Side-chain replacements in a minibinder against a secreted protein

The target is a secreted protein, or possibly one domain of it, with this sequence: MWGDHMRKNRIARTAATALLGLGSIAAFAGTAQAEPIDYVRIELVELHCQKNSEGDHDEAYLKITDANGNAVKVWPGNGIKYQTMGTGYVRSMADGNGNAALVLGKEQARTLTLWDYDSIGGDDKLGATLVTGSEVGAETQWRSVEGSGGVYVIGYRVIDI

The starting design is a 63-residue minibinder: NPEYAAFSPEDKAAFDALRRAYEAQLRGGPPPRNVVPVPPDSPVFQLFLRERRRGRIRAFPNQ

The site on the target is mostly strands, which carry Glu46, His48, Gln50, Gly88, Tyr89, Val90, Trp142, Ser144, Val151 and Val153. Its loops add Asp56, His57, Gly86 and Thr87.

Every structure and every effect on binding described here is computed, not measured. Each variant is compared with its parent, the best design so far, and replacements are always in the binder.

Problem: What happens with alanine in place of Pro32, a loop residue that only grazes the target's Thr87?

Solution: The variant ranks far worse, and the prediction cannot place it reliably on the target. Since this proline makes so little contact, its value may lie in restricting the backbone and shaping the loop.

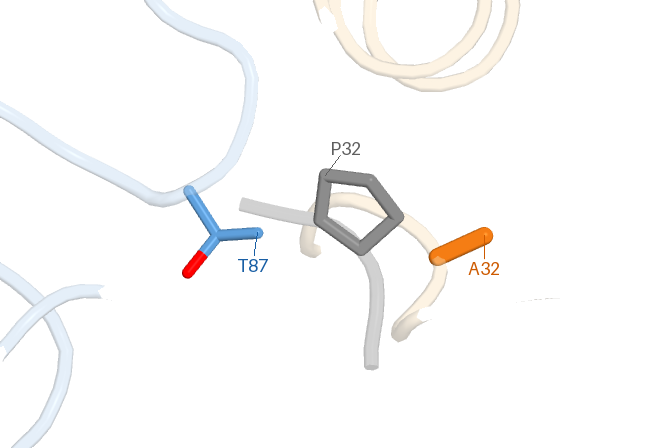
Alanine (orange) in place of Pro32 (gray), overlaid on the parent's pose, with target Thr87 (blue). Here and below, any dashes link polar atoms that lie close in one sampled model; the discussion ignores those that don't recur across predictions.

Problem: In helix 3, Phe45 rests against the target's His48, Trp142 and Val153, and Leu49 against the same tryptophan. What comes of threonine in place of Phe45 with tyrosine in place of Leu49?

Solution: This pair ranks far worse and gives no dependable complex. Threonine probably covers too little of the patch, and tyrosine may crowd the tryptophan, but their effects cannot be separated.

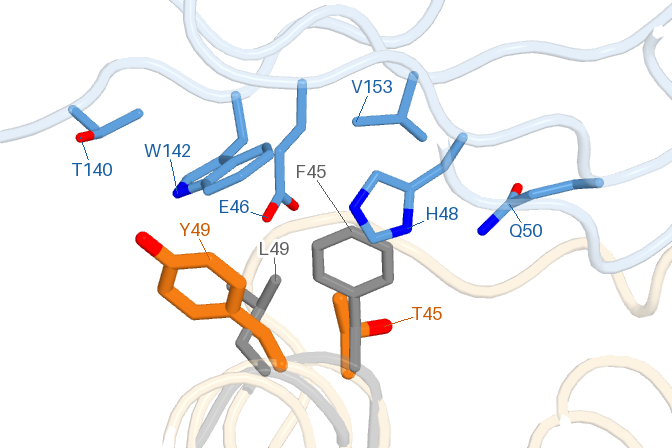
Threonine in place of Phe45 and tyrosine in place of Leu49, on the parent's pose, with target His48, Trp142 and Val153.

Problem: Gln25, in helix 2, lies against the target's Tyr89 and hydrogen-bonds to its Val90 backbone. How does glycine in place of Gln25 fare alongside serine in place of Phe45?

Solution: It ranks far worse, with no clear placement. Both replacements strip away contacting side chains, and glycine also tends to loosen helices, so either could be responsible.

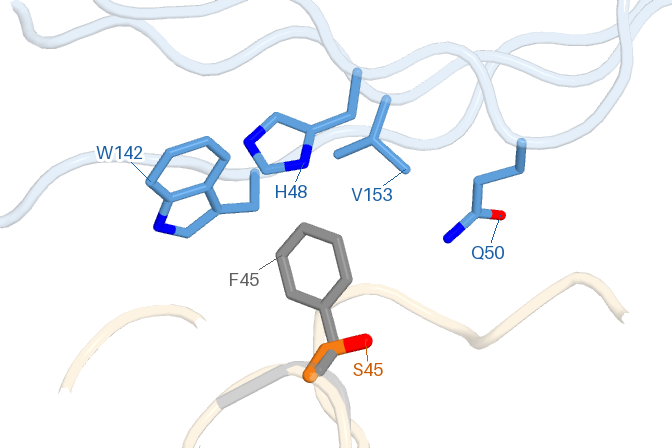
Serine in place of Phe45, on the parent's pose, with target His48, Trp142 and Val153.

Problem: What about serine in place of Pro32, the loop residue lightly touching target Thr87?

Solution: The ranking is far worse and the binder's position uncertain. A small polar residue fares as alanine does, supporting the idea that the loop depends on proline's rigidity.

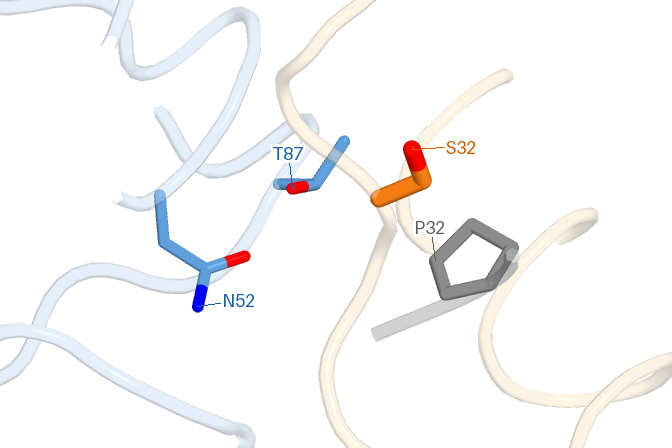
Serine in place of Pro32, on the parent's pose, with target Asn52 and Thr87.

Problem: Arg52, further along helix 3 from Phe45, forms a salt bridge with the target's Glu46. What follows from glutamine in place of Phe45 and asparagine in place of Arg52?

Solution: The variant ranks far worse, and no trustworthy arrangement emerges. It gives up both an aromatic ring and the positive charge facing the glutamate, and either loss could matter.

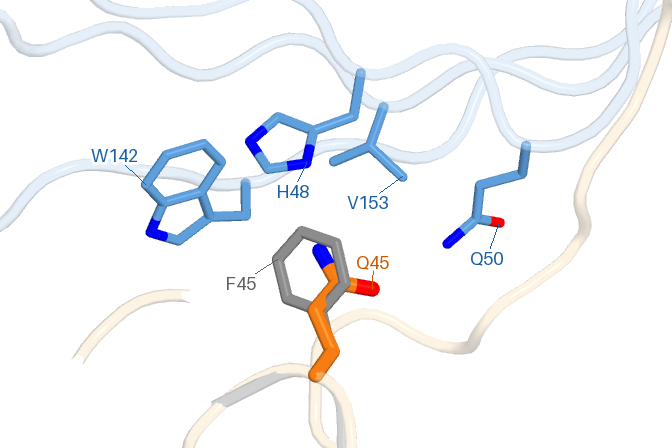
Glutamine in place of Phe45, on the parent's pose, with target His48, Trp142 and Val153.

Problem: How does phenylalanine in place of Gln25 rank, given the glutamine's contacts with target Tyr89 and Val90?

Solution: Far worse than the parent, with no reliable fit to inspect. A phenyl ring could in principle lie against tyrosine, but it has no polar group for the backbone hydrogen bond, which may be the cost.

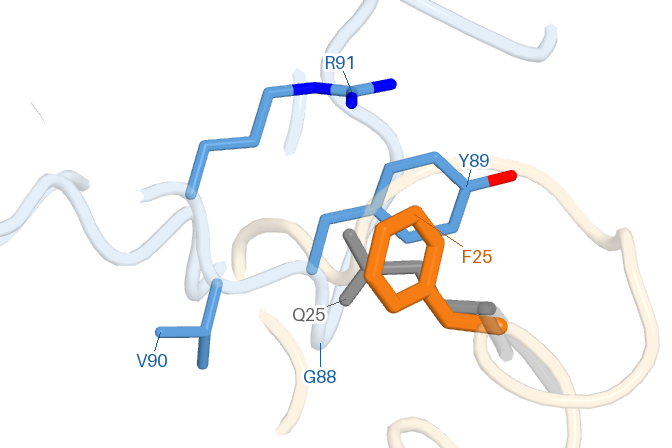
Phenylalanine in place of Gln25, on the parent's pose, with target Tyr89 and Val90.

Problem: Ala21, in helix 2, just brushes the target's Thr87 and Gly88. What is the effect of isoleucine in place of Ala21 with leucine in place of Phe45?

Solution: Together they rank far worse, leaving the complex unresolved. Both positions stay hydrophobic, so shape is the likelier trouble: too much bulk at 21, a missing flat ring at 45, or both.

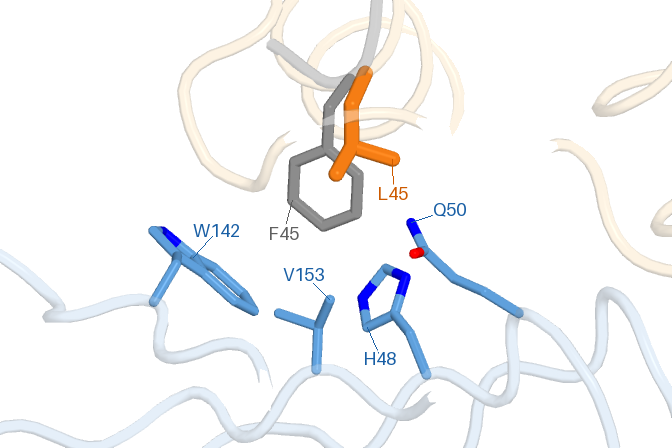
Leucine in place of Phe45, on the parent's pose, with target His48, Trp142 and Val153.

Problem: The binder's Gln46, in helix 3, makes only marginal contact with target Trp142. What happens with leucine in place of Gln46 and arginine in place of Ala21?

Solution: This variant ranks worse. Arg21 settles against target Thr87, while Leu46 finds no lasting contact. The binder's Gln25 and Pro32 also gain packing with Thr87, and its Tyr22 with target Gly88. However, Gln25 loses its hydrogen bond to target Val90, and the binder's Pro31 leaves target His57 and Gly86. Those losses may outweigh the gains, though neither replacement can be singled out.

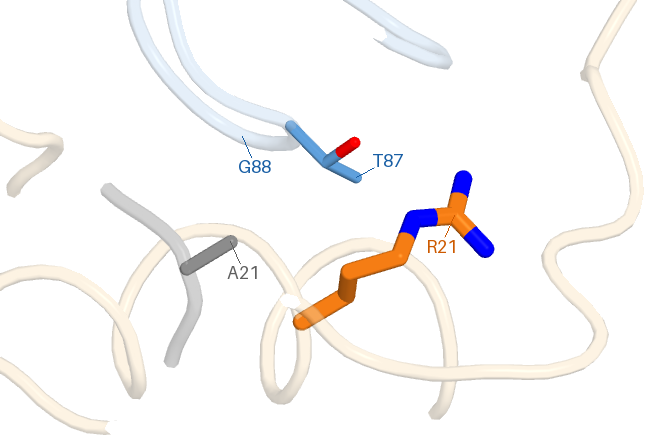
Arginine in place of Ala21, with target Thr87 and Gly88.

Problem: What does tyrosine in place of Phe45 do at the target's patch of His48, Trp142 and Val153?

Solution: It ranks worse. Tyr45 hydrogen-bonds to His48 and still lies against it and Val153, but no longer against Trp142. The binder's Phe48 also loses contact with that histidine. Accommodating the hydroxyl seems to cost more in packing than the new bond repays.

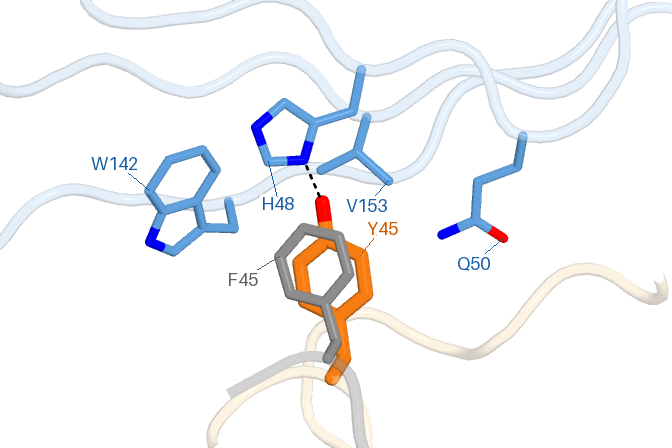
Tyrosine in place of Phe45, with target His48, Trp142 and Val153.

Problem: How does the design respond to leucine in place of Gln25, beside the target's Tyr89 and Val90?

Solution: It ranks far worse and cannot be positioned with confidence. Leucine is roughly glutamine's size but nonpolar, which again suggests that the hydrogen bond matters.

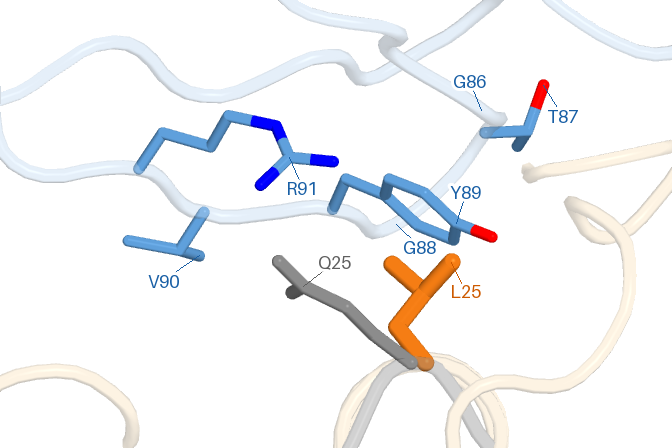
Leucine in place of Gln25, on the parent's pose, with target Gly88, Tyr89 and Val90.

Problem: In the binder's loop, Gly29 skims target Tyr89, and Pro37 sits against target Gln50 and Val151. What of leucine in place of Gly29 with glutamate in place of Pro37?

Solution: The pair ranks far worse, without a convincing pose. Trading a rigid, nonpolar ring for a flexible, charged chain beside a valine is a plausible cause, but the leucine may contribute.

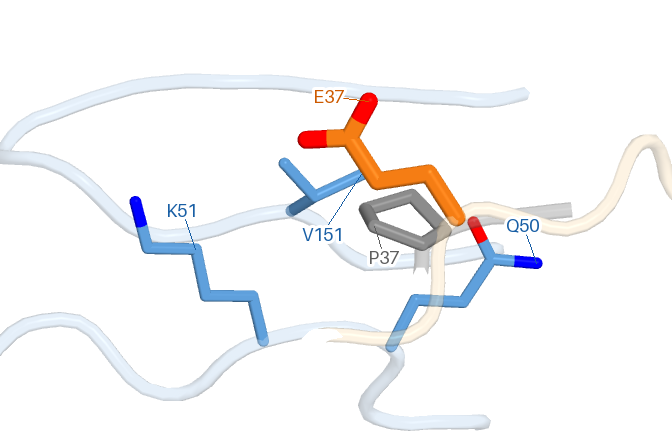
Glutamate in place of Pro37, with target Gln50, Lys51 and Val151.

Problem: What results from tyrosine in place of Gln25, by target Tyr89 and Val90, combined with tyrosine in place of Phe45, at the Trp142 patch?

Solution: The combination ranks far worse, and its placement is unsure. Tyr45 alone is a milder setback, so Tyr25 appears to add to the cost in this particular sequence.

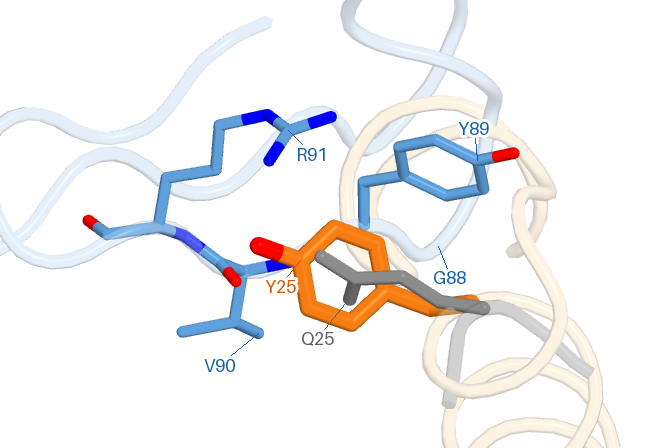
Tyrosine in place of Gln25, on the parent's pose, with target Tyr89 and Val90.

Problem: Where does methionine in place of Phe45, the ring covering target His48, Trp142 and Val153, leave the design?

Solution: It ranks far worse, with no reliable complex. Hydrophobic character alone seems insufficient, as a flexible chain probably cannot match the ring's broad, flat face. The starting design is still the parent.

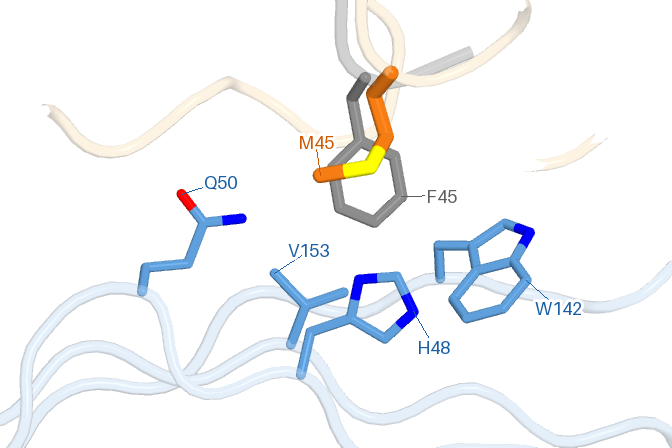
Methionine in place of Phe45, on the parent's pose, with target His48, Trp142 and Val153.

Problem: The binder's loop lays Pro31 against target His57, Gly86 and Thr87, and Pro37 against target Gln50 and Val151. How do asparagine in place of Pro31 and phenylalanine in place of Pro37 fare?

Solution: They rank far worse, and the prediction settles on no firm arrangement. Removing two prolines probably disturbs both packing and loop shape, though each one's share is unknown.

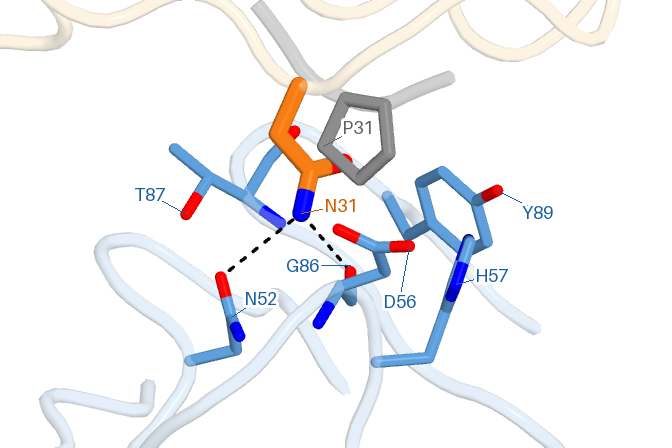
Asparagine in place of Pro31, with target His57, Gly86 and Thr87.

Problem: Leu18, in helix 2, has no consistent target contact, and Gly29 hardly reaches target Tyr89. What happens with glutamine in place of Leu18 and valine in place of Gly29?

Solution: The variant ranks better and becomes the parent, carrying both replacements forward. Gln18 still has no regular partner, Val29 only grazes Tyr89, and the binder's Pro31 loses contact with target His57. The contacts do not explain the gain, and neither replacement can take the credit alone.

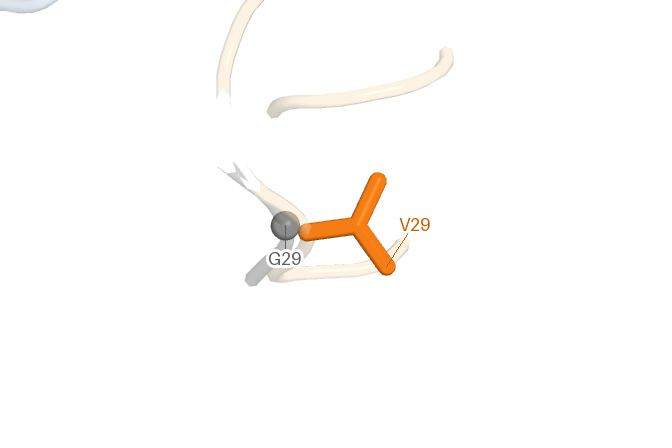
Valine in place of Gly29, with no target residue near enough to draw.

Problem: In this parent, Ala21 sits against the target's Gly88. What does isoleucine in place of Ala21 do by itself?

Solution: It ranks far worse, has no dependable pose, and is dropped. The helix probably passes too close to the target for a bulky, branched side chain. Isoleucine could therefore also account for the earlier result with Leu45.

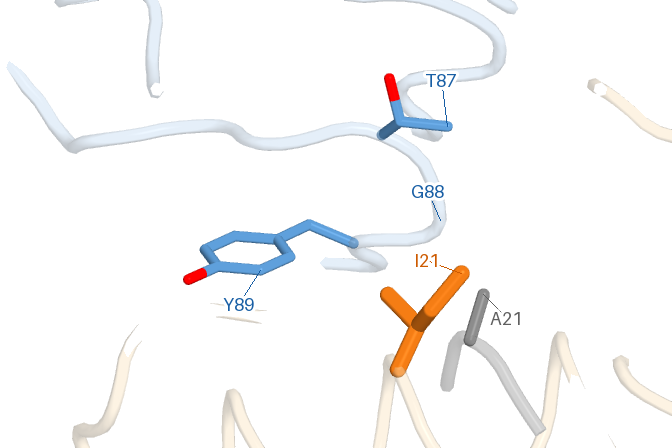
Isoleucine in place of Ala21, with target Thr87, Gly88 and Tyr89.

Problem: What comes of glutamate in place of Val29, the loop residue at the fringe of target Tyr89?

Solution: This ranks better, and Glu29 joins the parent. Its own contact with Tyr89 remains faint. Elsewhere, the binder's Gln18 gains a hydrogen bond to the target's Gly88 backbone, while its Pro40 and Arg52 lose packing with target Ser144 and Val90, respectively. A charged side chain may suit a largely exposed position, and the new bond may help indirectly.

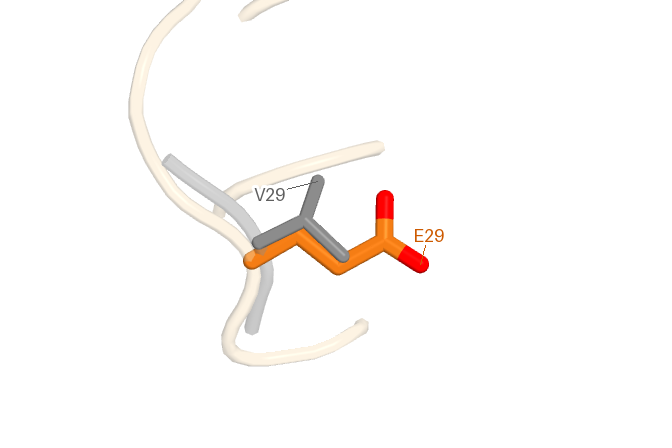
Glutamate in place of Val29, with no target residue near enough to draw.

Problem: With Gln18 and Glu29 present, Gln25 still meets the target's Tyr89 and Val90 backbone. How does tyrosine in place of Gln25 rank here?

Solution: It ranks better and is kept. Tyr25 preserves both the packing and the hydrogen bond. The binder's Arg33 gains a salt bridge with target Asp56, its Pro40 regains target Ser144, and its Ala21 shifts from target Gly88 to Thr87. Gln18 loses its hydrogen bond, and Pro31 a contact with target Tyr89.

Tyrosine plausibly fits because it pairs a ring with a hydrogen-bonding group, which phenylalanine and leucine lack. Yet it ranks far worse alongside Tyr45 in the starting design, so its benefit seems to depend on the surrounding sequence.

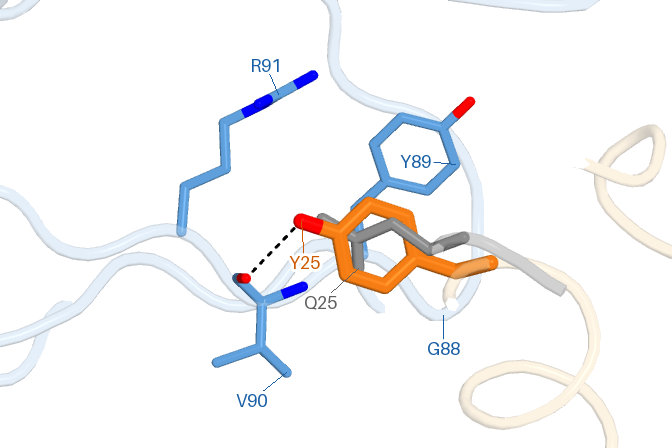
Tyrosine in place of Gln25, with target Gly88, Tyr89, Val90 and Arg91.

The best design overall carries Gln18, Tyr25 and Glu29. It ranks far better than the start, and its interface is predicted with confidence. Its sequence is: NPEYAAFSPEDKAAFDAQRRAYEAYLRGEPPPRNVVPVPPDSPVFQLFLRERRRGRIRAFPNQ

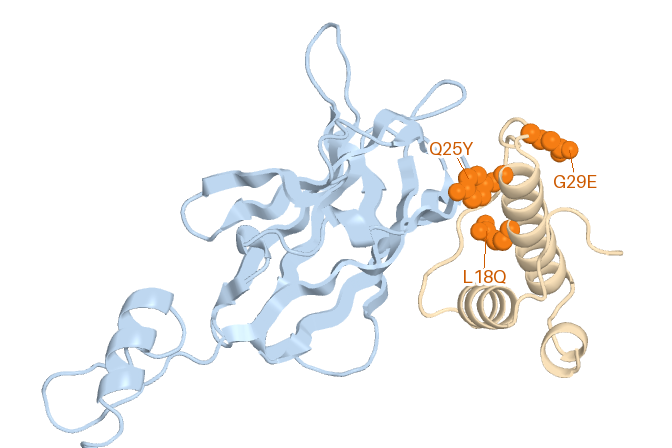
The final complex, with the target pale blue, the binder pale orange, and side chains that differ from the start as orange spheres.

What does this target want from a binder? On helix 3, the predictions favor phenylalanine at 45 against the target's His48, Trp142 and Val153, ahead of even tyrosine or methionine. The best design supports it with Pro40 and Leu49 on that tryptophan, and Arg52 paired with target Glu46. On helix 2, they favor a small residue at 21 and, at 25, a side chain that both packs against target Tyr89 and hydrogen-bonds to the Val90 backbone: glutamine or, with Gln18 and Glu29 present, preferably tyrosine. The binder's Tyr22 covers the same valine.

In the binder's loop, the predictions favor glutamate at 29 and proline at 32, and probably the prolines at 31 and 37, which are only replaced in pairs of changes. The modelled loop also holds target Asp56 through Arg33, target Thr87 through Val35, and target Gln50 through the Val38 backbone. For predicted binding, the things to avoid are bulk at 21, a purely nonpolar side chain at 25, loss of these loop prolines, and giving up Phe45.